Q: What are the two sequences?

A: The target is a DUF1249 domain-containing protein from a Gammaproteobacteria bacterium: MQSNYQFKLLNFNHLMQLYETNYCMIIRLLREKSMNKKPTSIKFSNHTLHYEPVSESKYTSIFKLYYKYWNDSSCNGEYHIKPHLIFTLYKDAKILDVQSLSQHQKFEDSINNKIKINLSIFKWLKSIISKPYIFQ

The starting design is a 73-residue minibinder: MSELTQREAQLLYTMMRAHRAVSLGEPLSMSREQLEQFYRDSAAEAEADGTPRARRVVRKARRLYEGIMEALA

Modelled complex:
């Protein structure tokens, strides 16, 4: 296996592949719901993934995907939302990109940083799309 | 990654960022004229490169650019 060599070759070709593959996986995950302008829950056997549309236009869907966790350690209890990500689905170019919203400053626009977060999303999407789920 | 590949990546990333900003109704990071000039220059360079990667980048960047211009019209 050439894993170290593949890290040295993590570059724009790999980012393009990630954008395109993540597009295909998000389309599989959301089926027709990316055209729905309403919040939706995706129910898996042991957890729920929340879909929250942010913007919908002819060429672009912008949305959040996250889990909610109940935290009883606070005085009133509260939900914590994780991860803090926003997804941009470029329907015209057939690519998906992701940005973190949880930082005081956005990630730098370096290609390497984009590869890191989009690779994490690829692994996550691949893990969850193989499992049975229903929309609510 | 070569300098040409880096410039091709910057072309695509710049179009994606502008496309997203327009979709959100947010201001562009550069003027419309600057964006048009950047696109023309960068796309011409990528087409002159002529590799399958460059052609793929130009095709995606062109679709994004057209979406931006339609939204700004």
């Amino acid at each position: 296996m050439q894993s170290n060599y593949q890290f040295k070759l993590l570059n724009f070709n790999h980012l393009m592949q990630l954008y395109e593959t993540n597009y295909c996986m998000i389309i599989r995950l959301l089926r027709e719901k990316s055209m729905n302008k309403k919040p939706t829950s995706i129910k898996f056997s042991n957890h729920t993934l929340h879909y929250e549309p942010v913007s919908e236009s002819k060429y672009t869907s912008i949305f959040k995907l996250y889990y909610k966790y109940w935290n009883d350690s606070s005085c009133n209890g509260e939900y914590h939302i994780k991860p803090h990500l926003i997804f941009t689905l470029y329907k015209d170019a057939k690519i998906l990109d992701v940005q973190s919203l949880s930082q005081h400053q956005k990630f730098e626009d370096s290609i390497n940083n984009k590869i890191k977060i989009n690779l994490s999303i690829f692994k996550w999407l691949k893990s969850i799309i193989s499992k049975p789920y229903i929309f609510q | 990654m070569s300098e040409l590949t880096q410039r091709e990546a910057q072309l695509l990333y710049t179009m994606m960022r502008a496309h997203r900003a327009v979709s959100l109704g947010e201001p562009l990071s550069m003027s419309r004229e600057q964006l048009e000039q950047f696109y023309r220059d960068s796309a011409a360079e990528a087409e002159a490169d002529g590799t399958p990667r460059a052609r793929r980048v130009v095709r995606k960047a062109r679709r994004l650019y057209e979406g931006i211009m339609e939204a700004l019209a």

Q: Where do they meet?

A: The binder's helices 1 and 3 lie across a target surface with F12, M16, Y19 and E20 on its helical side and T60, T88, Y90 and I95 on its strands, bordered by loop residues such as D92 and A93. Each effect described here rests on a model's rating of the interface, so structures and outcomes alike are computed, not measured.

Q: With the starting design as the baseline, what do R17W and L64K do together?

A: They are predicted to weaken binding sharply. The binder's R17, in helix 1, has no stable contact, while its L64, in helix 3, rests against target Y90 and A93. The variant has no reliable placement on the target. A charged lysine may suit that nonpolar spot poorly, but the tryptophan could also be responsible.

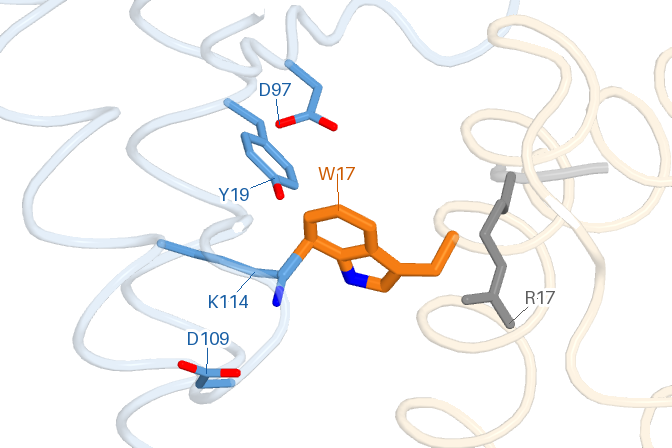
R17W near target Y19, D97, D109 and K114, with the old side chain gray, the new one orange and target residues blue. Each close-up shows one of several predicted models, with close polar atoms joined by dashes; the text follows the consensus of the predictions, so the two can differ.

Q: What about Q10A, in helix 1?

A: It underperforms in silico. Neither glutamine nor alanine keeps a contact with the target, though binder K60 loses its packing against target M16. The contacts leave that distant effect unexplained.

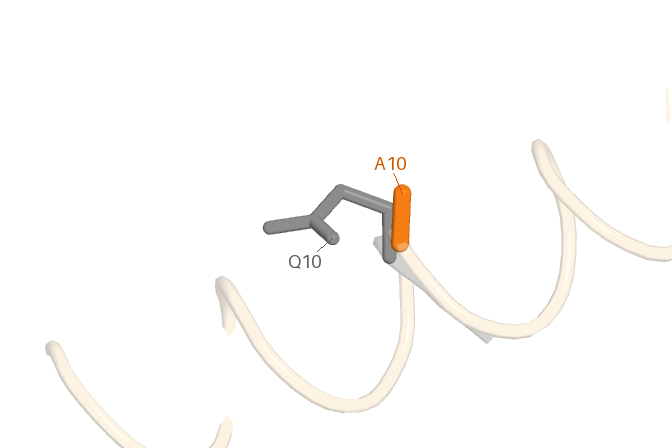
Q10A, with no target residue near enough to draw.

Q: And R56K, in helix 3?

A: This variant is less likely to bind, by the model. The arginine lies against target M16 and forms a salt bridge with target E20. Lysine keeps the bridge, but both it and binder K60 lose touch with that methionine. Positive charge alone apparently cannot replace arginine here.

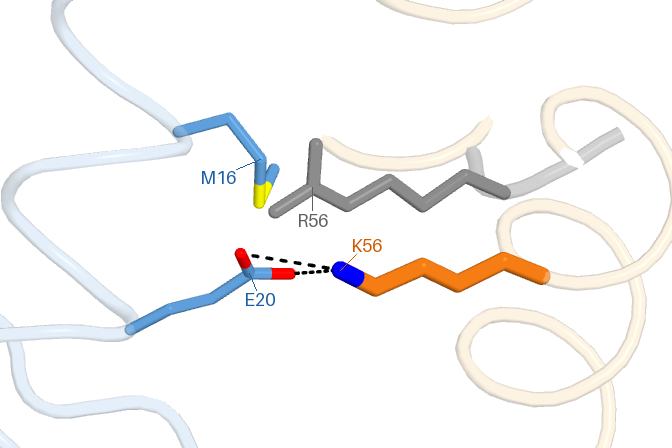
R56K beside target M16 and E20.

Q: How does R53E fare, one turn earlier in that helix?

A: Predicted binding is essentially unchanged, so the baseline stays. Glutamate leans on target N13 just as arginine does, suggesting that this contact with a neutral residue depends little on charge.

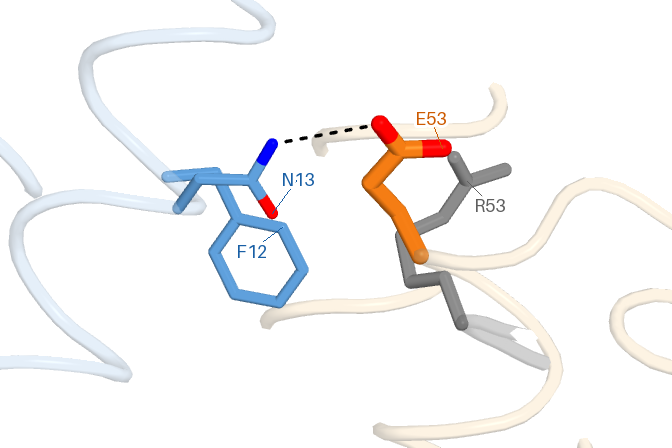
R53E beside target F12 and N13.

Q: What happens with M16H and S23Y, both in helix 1?

A: The pair underperforms badly in silico. Binder M16 nestles among target Y19, Y90, I95 and D97, with a backbone hydrogen bond to Y90. Binder S23 sits against target T60, with a backbone hydrogen bond to target S55. The model cannot place the variant with confidence. Either a polar ring replacing flexible methionine or a bulky ring replacing small serine could be the cause.

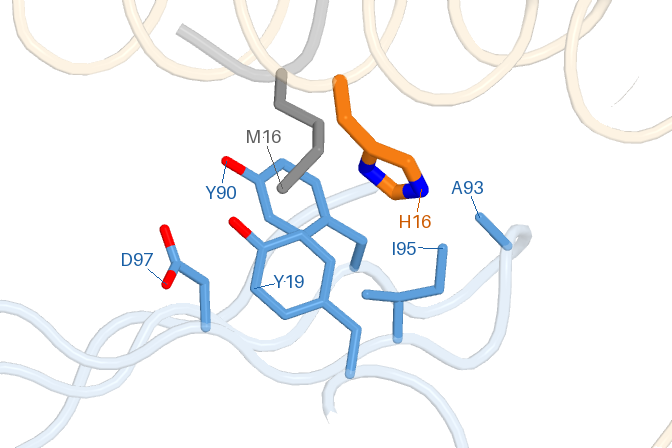
M16H among target Y19, Y90, A93, I95 and D97.

Q: And S23Q alone?

A: It is predicted to weaken binding greatly. The serine's fit against target S55 and T60 gives way to an uncertain pose. Glutamine is also polar but longer, so space is probably tight here, which would count against tyrosine too.

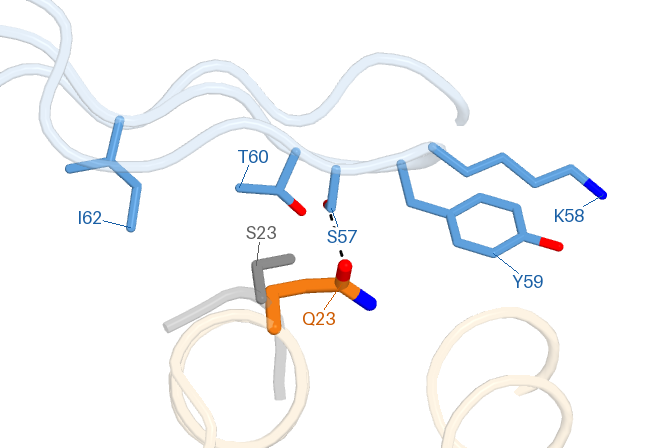
S23Q near target S57, K58, Y59, T60 and I62.

Q: What if R17W is paired with L64F?

A: That variant is far less likely to bind, by the model, and again no dependable complex emerges. Phenylalanine keeps position 64 hydrophobic, but may be too bulky for leucine's place against target Y90 and A93. Since both variants at 64 also put tryptophan at the otherwise free position 17, the causes cannot be separated.

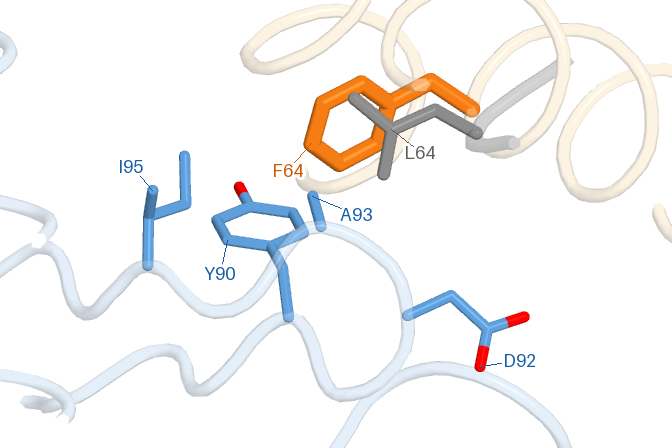
L64F beside target Y90, D92, A93 and I95.

Q: What do H19Y in helix 1 and K60E in helix 3 do?

A: Together they are predicted to weaken binding severely. Binder H19 hydrogen-bonds to target T60 and D92 and touches Y59 and Y90. Binder K60 lies along target M16, A93 and I95, forms a salt bridge with E20 and hydrogen-bonds to the A93 backbone. The variant has no trustworthy pose. Glutamate would plausibly repel target E20, and tyrosine may outgrow the histidine's niche, but neither is tested alone.

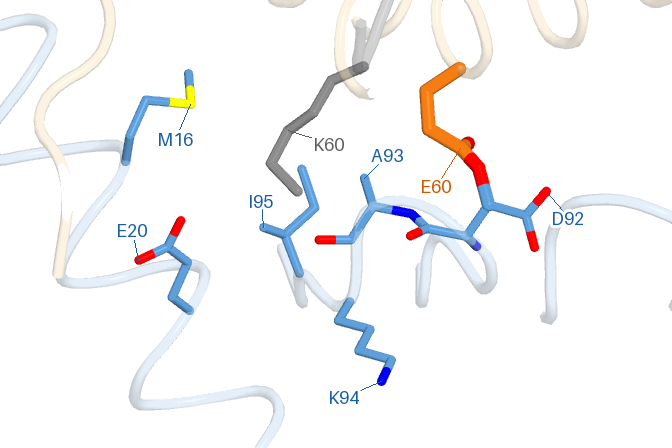
K60E among target M16, E20, D92, A93, K94 and I95.

Q: How about the binder's L12F, in helix 1?

A: It performs about level with the baseline in silico and is not kept. Leucine touches target F12 and M16. The larger ring also reaches target Y19 and I95, and binder Y13 picks up target Y19. There seems to be room here, but the extra contact brings no evident gain.

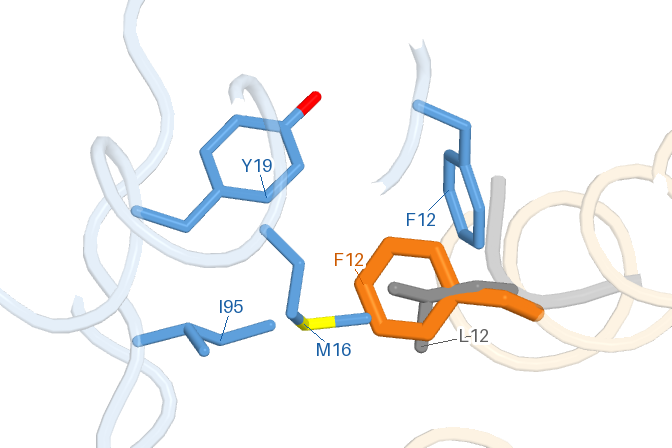
Binder L12F among target F12, M16, Y19 and I95.

Q: And the binder's M16R?

A: By the model, binding becomes much less likely. Methionine fits among target Y19, Y90, I95 and D97, whereas the arginine variant cannot be docked convincingly. Despite the nearby aspartate, this largely nonpolar pocket probably disfavors a buried charge, and the histidine variant is consistent with a dislike of polar groups.

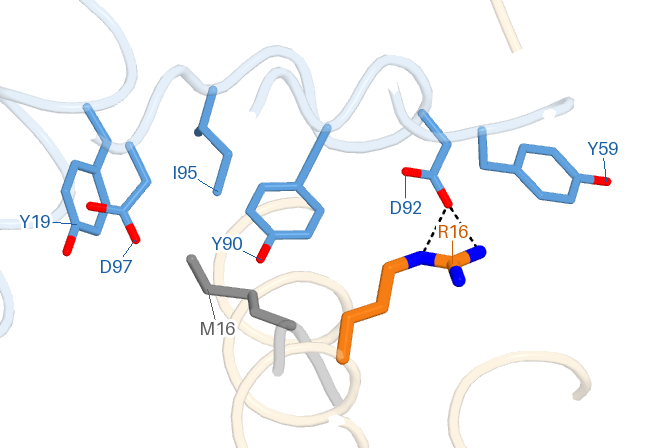
Binder M16R among target Y19, Y59, Y90, D92, I95 and D97.

Q: What does R56Y do?

A: It underperforms the baseline in silico. Tyrosine keeps contact with target M16, but trades the salt bridge to target E20 for a hydrogen bond and packing. Binder L12 loses target F12, and binder K60 loses target M16. The K60 loss also accompanies R56K, so arginine may help its neighbor stay seated.

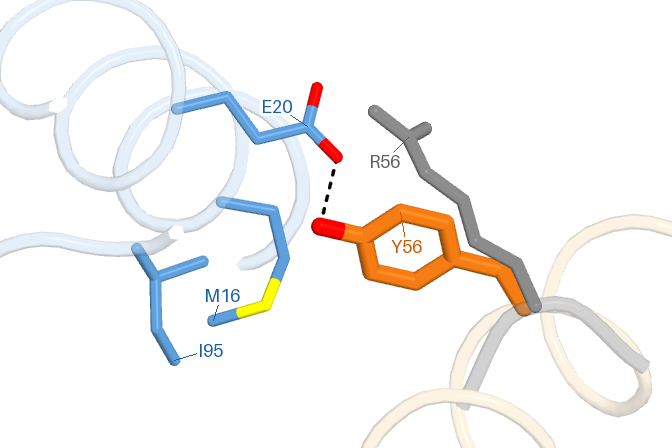
R56Y beside target M16, E20 and I95.

Q: And V57E, next door in helix 3?

A: It is predicted to weaken binding markedly. Valine rests on target F12, and with glutamate the model finds no credible pose. The likely reason is the cost of pressing a negative charge against a nonpolar ring.

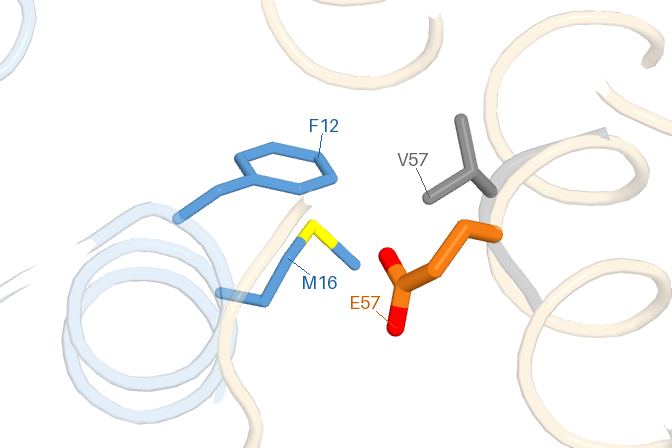
V57E laid onto the earlier design's pose, near target F12 and M16.

Q: What comes of E8W with R20H, both in helix 1?

A: The variant is less likely to bind, by the model. Position 8 only grazes target F12 with either side chain. Binder R20 hydrogen-bonds to target T88 and Q99, although it sits near the like-charged K106. Histidine keeps the T88 bond and touches target I62, but loses Q99. Its shorter reach may matter, or the tryptophan may.

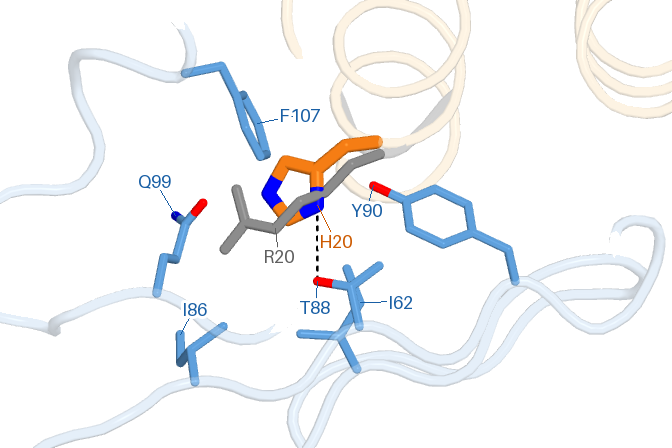
R20H among target I62, I86, T88, Y90, Q99 and F107.

Q: What about E8I?

A: It outperforms in silico and becomes the baseline. Isoleucine, like glutamate, only brushes target F12, while binder R56 loses its packing on target M16. These contacts do not explain the gain. Removing a charge beside the ring might help, though tryptophan removes it too, in a variant clouded by R20H.

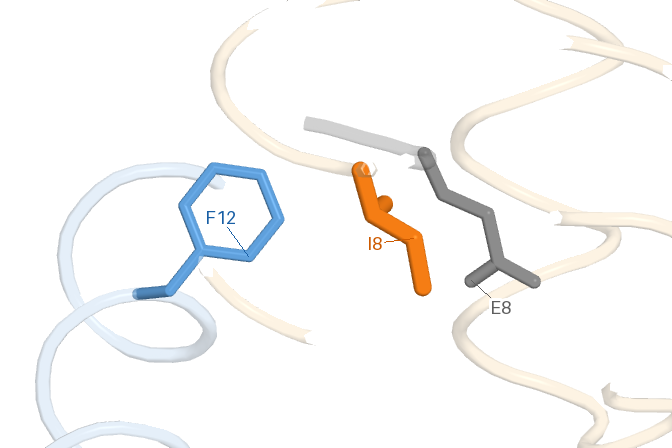
E8I near target F12.

Q: On that baseline, what does Y13L do in helix 1?

A: It is predicted to strengthen binding, and is carried forward with E8I. In this baseline the tyrosine touches target L15 and K114, while leucine keeps only K114. Elsewhere, binder M1 meets target Y5 and binder R53 meets target L9. A smaller hydrophobic side chain may let the helices settle better.

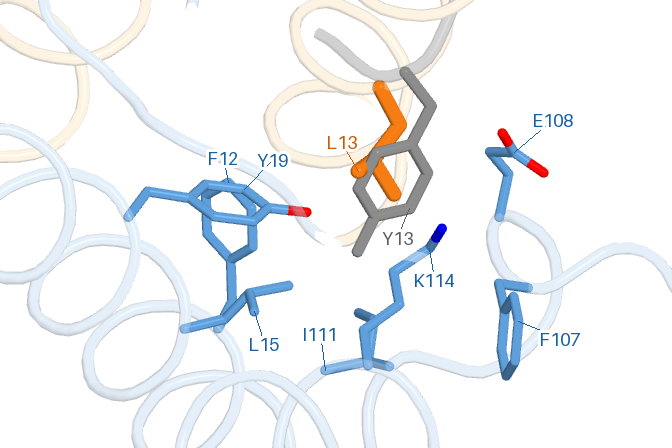
Y13L near target F12, L15, Y19, F107, E108, I111 and K114.

Q: And R17K?

A: The model finds it about as likely to bind, and the baseline stands. Neither side chain holds a target contact, as expected for a mild swap at the periphery. Binder M1 slips off target Y5 at no apparent cost.

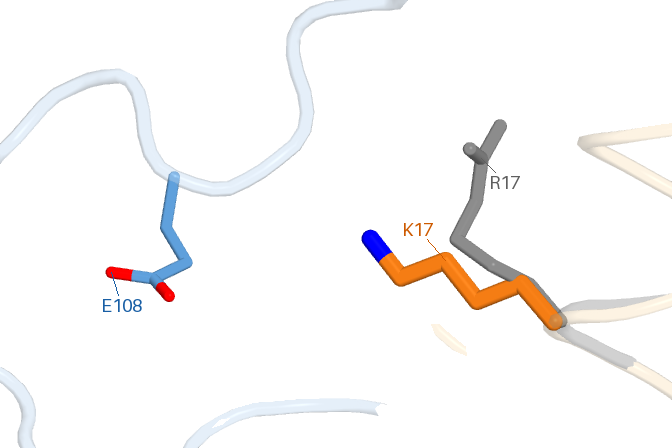
R17K near target E108.

Q: What do T5E and H19Q, both in helix 1, do together?

A: The pair outperforms in silico and joins the baseline. Binder T5 hydrogen-bonds to target Y5 and touches it and L9. Glutamate gives up those contacts, and binder M1 also leaves target Y5. At binder position 19, glutamine preserves the hydrogen bonds to target T60 and D92 and the packing on Y90, but no longer packs on Y59, T60 or D92. Binder S23 gains a hydrogen bond to target S55. A flexible amide may fit this polar niche better than a ring, though neither mutation can be credited alone.

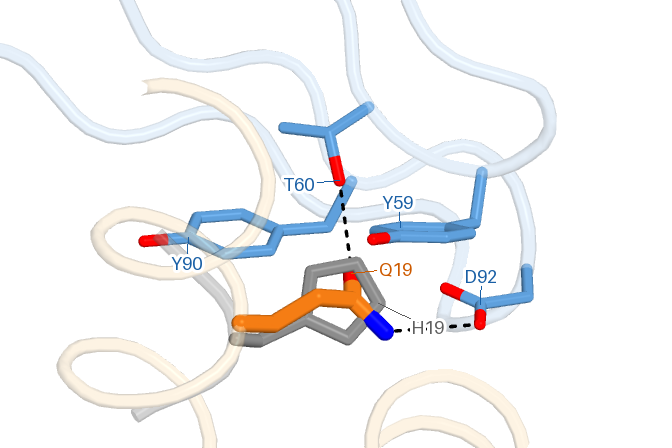
H19Q among target Y59, T60, Y90 and D92.

Q: How does R17E fare?

A: Predicted binding hardly moves, so it is not adopted. Arginine now skims target Y90, and glutamate skims Y90 and K106. With lysine also neutral in effect, charge seems unimportant here, though tolerance of tryptophan remains unsettled.

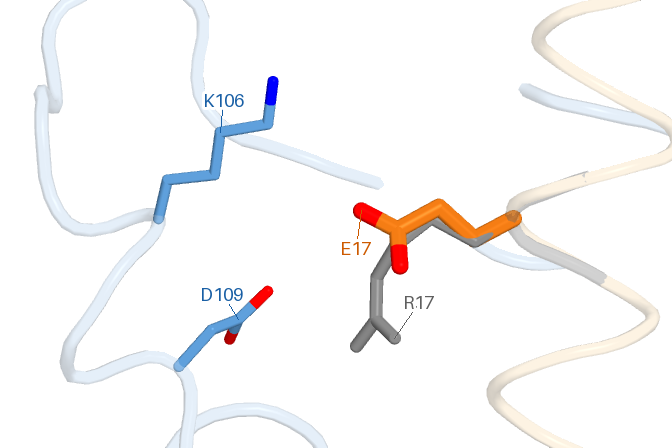
R17E near target K106 and D109.

Q: Which design comes out best overall?

A: The one carrying T5E, E8I, Y13L and H19Q, which has a confidently modelled interface and far outperforms the start in silico: MSELEQRIAQLLLTMMRAQRAVSLGEPLSMSREQLEQFYRDSAAEAEADGTPRARRVVRKARRLYEGIMEALA

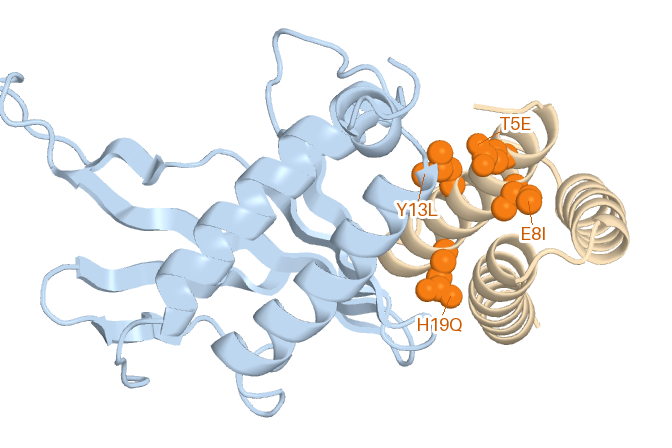
The final complex, with the target pale blue, the binder pale orange and side chains that differ from the start as orange spheres.

Q: What does this target want from a binder?

A: The predictions favor a nonpolar center: binder M16 among target Y19, Y90 and I95, binder V57 on target F12, and leucine or phenylalanine at binder position 12. Binder L64 covers target Y90 and A93, though its replacements are only seen alongside R17W.

Around that center, they favor binder R56 and K60 facing target E20, a small serine at 23 against target S55 and T60, and hydrogen bonding from binder 19 to target T60 and D92 and from binder R20 to target T88. The best design has glutamine at 19, and isoleucine at 8 and leucine at 13 each improve predicted binding. Binder positions 17 and 53 accept either charge.

The clearest things to avoid are charge at binder positions 16 and 57, a longer side chain at 23, and replacing R56 or Q10 with the residues tried. Reversing the charge of K60 looks risky too, though that evidence comes from a paired mutation.